Side-chain swaps in a nanobody against NusB

This site on the transcription antitermination protein NusB, from an unclassified gammaproteobacterium, posed a mixed chemical problem. Its mostly helical surface put aromatic and aliphatic side chains beside polar and charged ones, so a binder had to cover the greasy parts without stranding polar groups away from water.

The target sequence was: MKPIMRHKARFHALQALYQVLFTQDIAETVIVQHVDEINPDKVDVEYFRKLTVGILNDPAQLDEKFKPFLTRALSELTPIEHCVLRLATYELLYCSEVPYKVVINEALELNKAFGAQEGFKFVNGVLDKVAKQLRASELIDQGK

The starting nanobody was: EVQLVESGGGLVQAGGSLRLSCVASGIMFFDSALAWYRQPPGNERDWVATIFFPFERAADSVKGRFTVSRDNAKNTLYLQMNSLEPEDTATYYCWDFMEHIWGQGTLVTVSS

Computed backbone of the complex, before any changes:
């Protein structure tokens, strides 16, 4: 599927994750609603489903991966920062076909669109460290 | 296929108001994350405001003075600028985060 279609899928996935987290709506209902509204000719719907179903199945597992690198308590993350960190961590763990630099760049794009103006530096710093842990072989292959 | 065209810029005295428009074609606004950026003369583009349902945000430097909004029926993004200051002088651009496209810009000049 084209990178731009996955880019759009990430935006929709973040919107759905925030909706579930902030509004306490049932995850399955939220996912179905978004799928019904998405244009499958422009958005990678299967990638959207992979992200949303995968993340919402066990969000605490994802939190454990980035929590050691936070400079503040988990409870002090904004809802948007929290959702972006979960999404990017999921991709680093389970979407090996996506290069780690792409995962981090897409997370930056999401945070710029949704988060505080300076929040992207914080998120990017955390994800650099998570990538070192989760994508070590890819980092070694690129000589970094 | 996707185009963004800004309009509404011009010369205005400090304390005045302007309303900028960005007309999109080839996208449905409900499905897109849209923003206003500005480029002051000789400087880099700075983020001004973003709208992506249900989120609306503006930079601290313009909070309370600038309001972003959209009209889905007209496929148009707006920036209402009030209490303009000379420091607001810039070329204003709309940006689509999902399509990765810029408009061509509209110049706003605020005189003292």
């Amino acid at each position: 599927m084209k990178p731009i279609m996955r880019h759009k899928a990430r935006f929709h996935a973040l919107q759905a994750l925030y909706q579930v987290l902030f509004t306490q709506d049932i995850a399955e209902t939220v996912i179905v609603q978004h799928v019904d509204e998405i244009n499958p000719d422009k958005v990678d719907v299967e990638y959207f489903r992979k992200l949303t179903v995968g993340i919402l199945n066990d969000p605490a597992q994802l939190d454990e991966k980035f929590k050691p690198f936070l400079t503040r308590a988990l409870s002090e993350l904004t809802p948007i920062e929290h959702c972006v960190l979960r999404l990017a961590t999921y991709e680093l763990l389970y979407c090996s076909e996506v290069p780690y630099k792409v995962v981090i760049n897409e997370a930056l794009e999401l945070n710029k669109a949704f988060g505080a103006q300076e929040g992207f530096k914080f998120v990017n710093g955390v994800l650099d460290k998570v990538a070192k842990q989760l994508r070590a072989s890819e980092l070694i292959d690129q000589g970094k | 296929e996707v185009q963004l065209v800004e309009s509404g810029g011009g010369l205005v005295q400090a304390g005045g108001s302007l309303r900028l428009s960005c007309v999109a074609s080839g996208i449905m606004f409900f499905d897109s994350a849209l923003a206003w950026y500005r480029q002051p003369p000789g400087n880099e583009r700075d983020w001004v405001a973003t709208i992506f349902f249900p989120f609306e945000r503006a930079a601290d430097s313009v909070k309370g003075r600038f309001t972003v909004s959209r009209d889905n029926a007209k496929n148009t993004l707006y920036l209402q600028m009030n209490s303009l200051e000379p420091e607001d002088t810039a070329t204003y651009y709309c940006w689509d985060f999902m399509e990765h496209i810029w408009g061509q810009g509209t110049l706003v000049t605020v005189s003292s």

All structures and outcomes here were computed, and none was checked by experiment. Numbering runs sequentially along each chain, with no antibody scheme. Every swap was made in the binder and compared with the parent sequence, meaning the best design up to that step.

1. If M98S were tested, it should come out behind the parent sequence. In CDR3, M98 had rested against target F11 and H12, whereas the serine variant could not be placed with confidence. Serine was probably too short and polar to cover those rings.

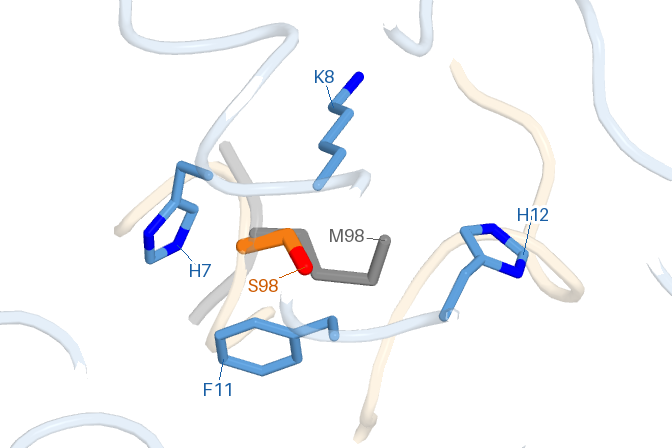
M98S is shown with the old side chain gray, the new one orange, and target H7, K8, F11 and H12 blue. Only one of the repeated predictions is pictured each time, with dashes for its possible hydrogen bonds; the description keeps to bonds found in a majority of the models.

2. The model said F97M weakened the interface. This CDR3 phenylalanine had lain against target F11, K112 and A113, with a backbone hydrogen bond to target H7. No reliable binding mode emerged with methionine, suggesting that the ring's shape mattered as well as its greasiness.

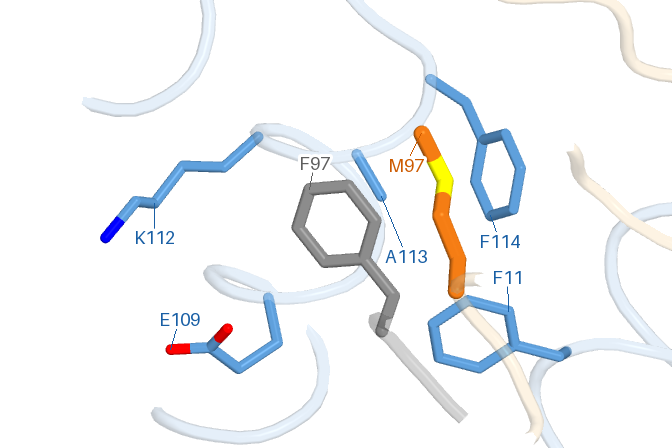
F97M is shown with target F11, E109, K112, A113 and F114.

3. With F55R applied, predicted binding was reduced. F55 in CDR2 had sat on target Y18, I80 and F114, and arginine left the binder's placement uncertain. Putting a charge against that hydrophobic cluster was the likely cost.

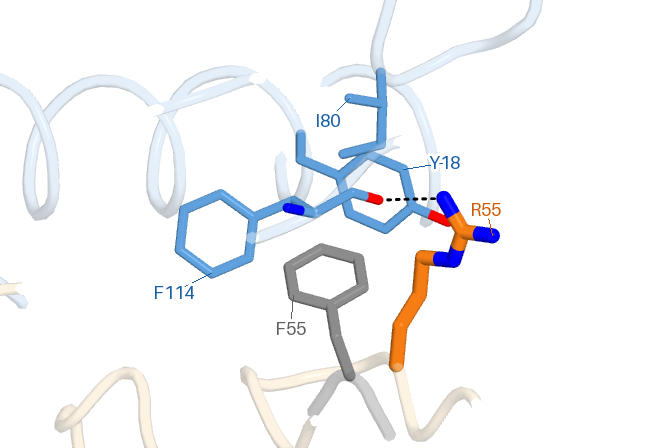
F55R is shown with target Y18, I80 and F114.

4. H100I was predicted to come out ahead of the parent sequence. The CDR3 histidine had touched and hydrogen-bonded to target H7. Isoleucine gave up the bond but stayed against H7 and also reached target I4, so wider nonpolar contact apparently paid better here. H100I was carried forward.

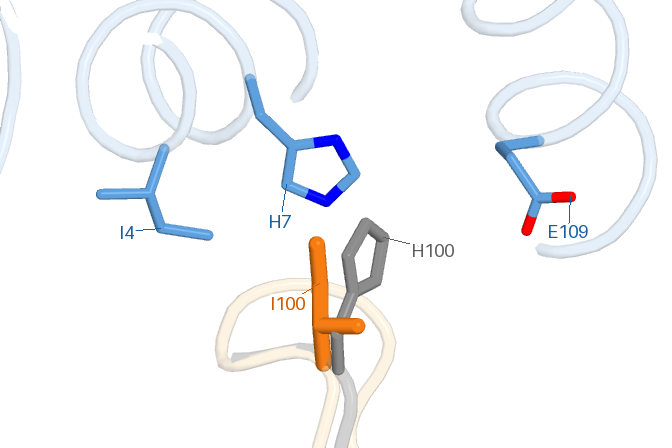
H100I is shown with target I4, H7 and E109.

5. According to the model, F52L left the interface about as strong as before. F52 in CDR2 had contacted target F11, Q15 and F114, while leucine met A113 and F114. Binder T50 lost target A113, but binder F30 gained target H12, H34 and I38, which may have compensated. The parent sequence kept F52.

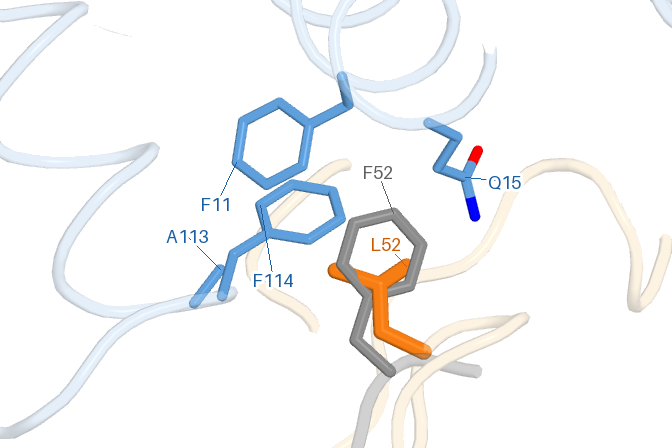
F52L is shown with target F11, Q15, A113 and F114.

6. With M98P in place, computed binding fell sharply. Methionine had covered target K8, F11 and H12 in this parent sequence, and proline yielded no dependable complex. Like serine, it lacked reach, and it may also have distorted the CDR3 backbone.

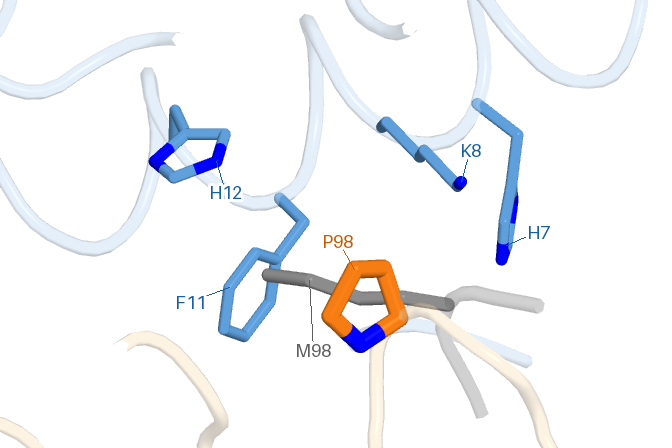
M98P is shown with target H7, K8, F11 and H12.

7. If tested, I27V+R57Y should trail the parent sequence. Neither residue at CDR1 position 27 made steady target contact. In CDR2, R57 had grazed target F114 and G115, and tyrosine settled against F114. However, the binder shifted and its F55 lost target I80 and F114, a plausible cost that could not be assigned to either swap alone.

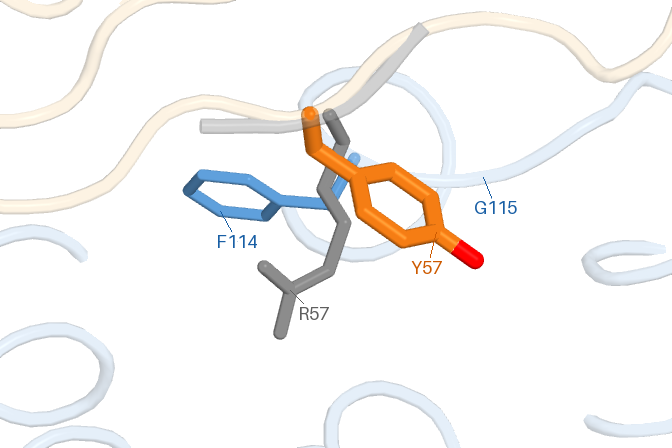
R57Y is shown with target F114 and G115, the old binder overlaid on the new pose.

8. The model said D31R+F55M greatly strengthened the interface. D31 in CDR1 had only brushed target H12 and Q15. With the binder repositioned, arginine lay against target H12 and H34, hydrogen-bonded to Q19 and H34, and formed a salt bridge with E37. Binder M55 kept the contacts phenylalanine had made with target Y18, I80 and F114. A long cation reaching a polar, acidic patch looked like the explanation, although neither swap was tried alone. Both were carried forward.

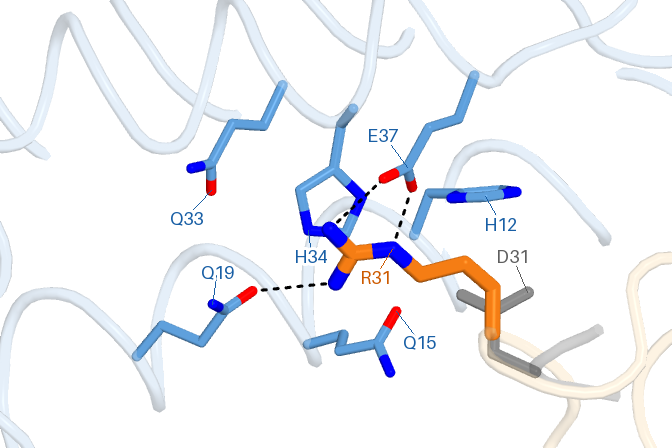
D31R is shown with target H12, Q15, Q19, Q33, H34 and E37.

9. With F52I+F53D applied, expected binding was much reduced. Binder F52 had spanned target F11, L14, Q15 and F114, but isoleucine retained only F114. Its neighbour D53 preserved the backbone hydrogen bond to target Q15. Binder R31 and T50 lost hydrogen bonds to target Q19 and A113 respectively, so the disturbance seemed to spread beyond the swapped pair.

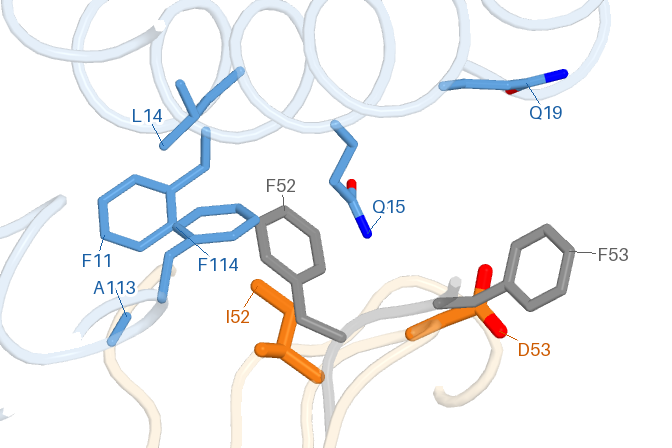
F52I+F53D is shown with target F11, L14, Q15, Q19, A113 and F114.

10. F52Y+F97I was predicted to finish far behind the parent sequence. Both phenylalanines had leaned on target F11, and the variant had no trustworthy placement. A hydroxyl added in tight surroundings, the loss of the CDR3 ring, or both could have been responsible.

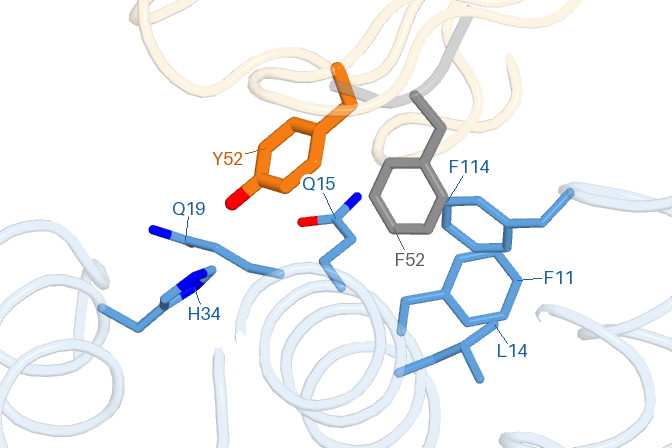
F52Y is shown with target F11, L14, Q15, Q19, H34 and F114.

11. In the model, R31L+A33Q severely weakened the interface, and no convincing complex formed. Leucine could not reproduce arginine's polar bonds to target Q19, H34 and E37. Also in CDR1, A33 had sat against target F11, where glutamine may have been too bulky. The two effects were not separated.

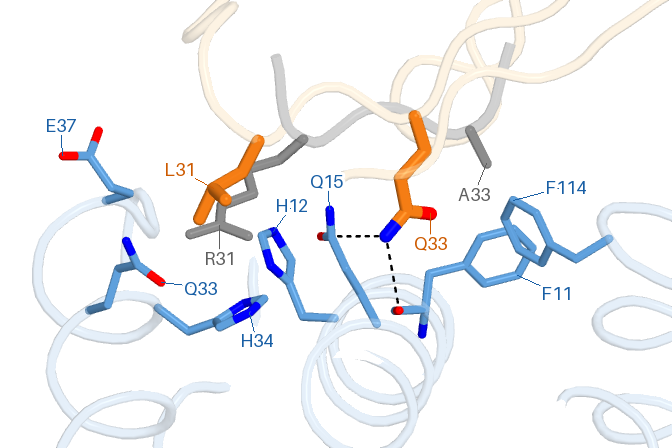
R31L+A33Q is shown with target F11, H12, Q15, Q33, H34, E37 and F114.

12. With T50S, predicted binding declined. This CDR2 threonine had pressed against target A113 and hydrogen-bonded to its backbone, whereas serine made only glancing contact. Binder R31 also lost its bond to target Q19, and framework W47 lost target G115. Threonine's methyl group probably supplied packing and helped orient the hydroxyl.

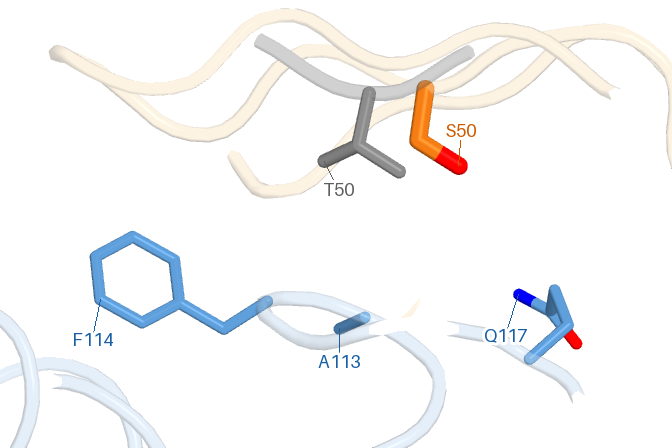
T50S is shown with target A113, F114 and Q117.

13. If R31H+F52S were tested, it should land far below the parent sequence. Histidine hydrogen-bonded to target Q15 and E37, but lacked the salt bridge and the links to Q19 and H34. Serine bonded to the backbone of target A113 and kept F114, while giving up F11, L14 and Q15. The new hydrogen bonds apparently could not repay the combined losses.

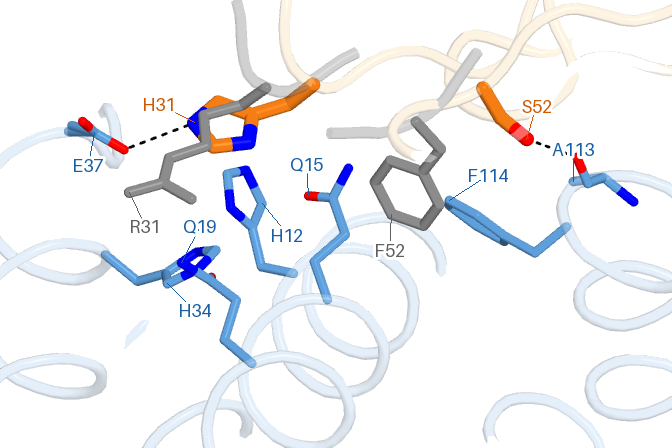
R31H+F52S is shown with target H12, Q15, Q19, H34, E37, A113 and F114.

14. The model said F52I alone weakened the interface. Isoleucine retained target F11, Q15 and F114 but missed L14. Binder M55 picked up target L14 and Q15, while binder M98 lost target H12. These modest changes did not clearly explain the result, though a side chain branched near the backbone may have fitted less well.

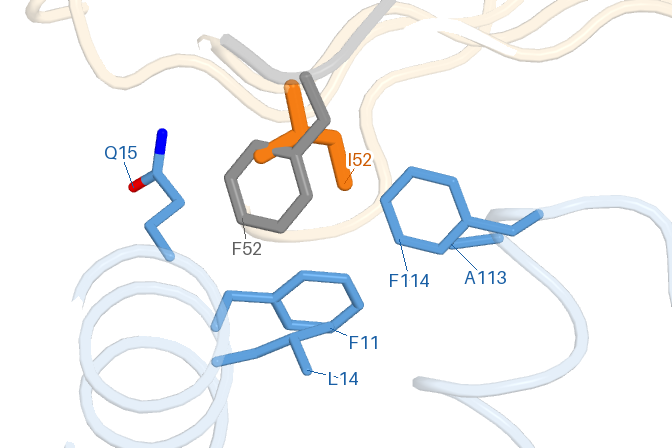
F52I is shown with target F11, L14, Q15, A113 and F114.

15. With M28H+F52V applied, modelled binding was reduced. M28 in CDR1 had rested on target E37, which histidine scarcely reached. Valine held only target F114, and binder T50 lost both its packing and its hydrogen bond with target A113. Either swap could have contributed by thinning the contact surface.

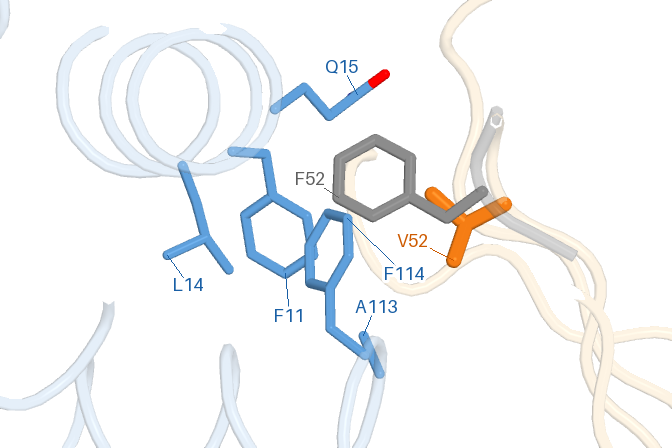
F52V is shown with target F11, L14, Q15, A113 and F114.

16. F52M+F53N was expected to fall far short of the parent sequence. Methionine kept target Q15 and F114 but lost F11 and L14. N53 had no lasting target contact, so that position's backbone hydrogen bond to target Q15 disappeared. Removing both rings may have changed how CDR2 sat.

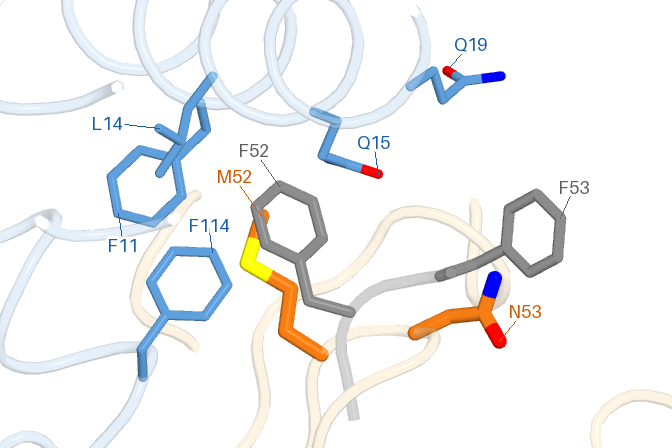
F52M+F53N is shown with target F11, L14, Q15, Q19 and F114.

17. The model had F52L+F97M weakening the interface greatly. L52 lost target F11 and L14, while M97 lost target K112 but kept its other contacts. F97M alone had hurt and F52L alone had been neutral, but both on earlier parent sequences, so their shares here remained uncertain.

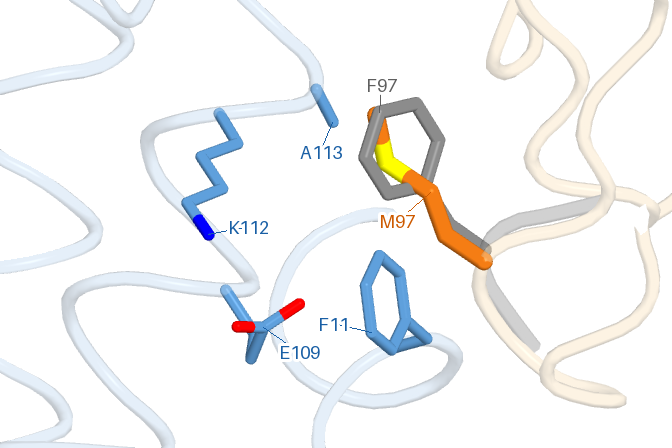
F97M is shown with target F11, E109, K112 and A113.

18. With F97W+E99W applied, predicted binding dropped steeply, and the binder's position was unresolved. Tryptophan may have been too large for the space F97 occupied beside target F11, K112 and A113. The other CDR3 swap removed the charge that had formed a salt bridge with target K8.

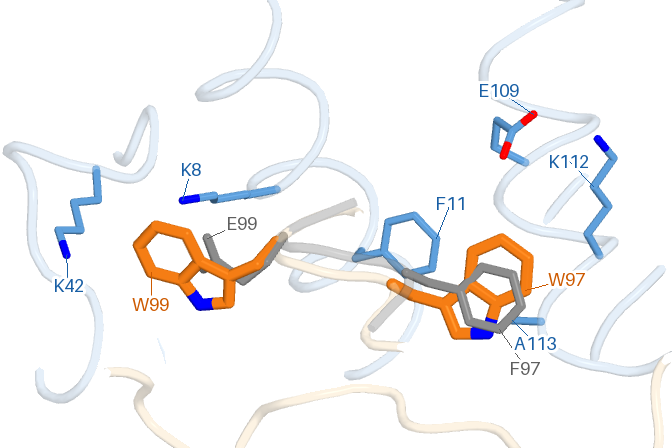
F97W+E99W is shown overlaid on the earlier design's pose, with target K8, F11, K42, E109, K112 and A113.

The best design was the starting nanobody with D31R+F55M+H100I. Its interface was confidently modelled and predicted to be far better than the original.

Its sequence was: EVQLVESGGGLVQAGGSLRLSCVASGIMFFRSALAWYRQPPGNERDWVATIFFPMERAADSVKGRFTVSRDNAKNTLYLQMNSLEPEDTATYYCWDFMEIIWGQGTLVTVSS

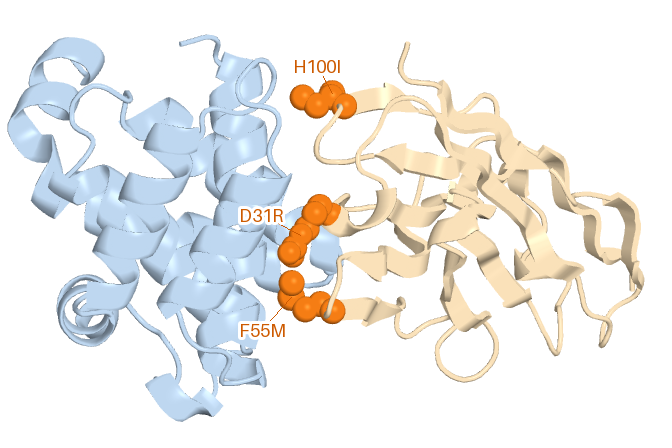
The whole final complex is shown with the target pale blue, the binder pale orange, and side chains that differ from the start as orange spheres.

Overall, the predictions favored a hydrophobic core over target F11 and F114, built from phenylalanine at binder positions 52 and 97 and methionine at 98. Binder position 55 suited a sizeable nonpolar residue, phenylalanine or methionine, and position 100 preferred isoleucine to histidine beside target I4 and H7. Around that core, the favored design used R31 to reach target Q19, H34 and E37, T50 to bond with the backbone of target A113, and E99 to pair with target K8.

The swaps to avoid were arginine at binder position 55, serine at 50, serine or proline at 98, methionine at 97 and isoleucine at 52. Leucine was the only replacement tolerated at 52, and only in an earlier parent sequence. The predictions also leaned toward keeping binder R31, a small A33, F53 and an acidic E99, although that evidence came solely from combined swaps.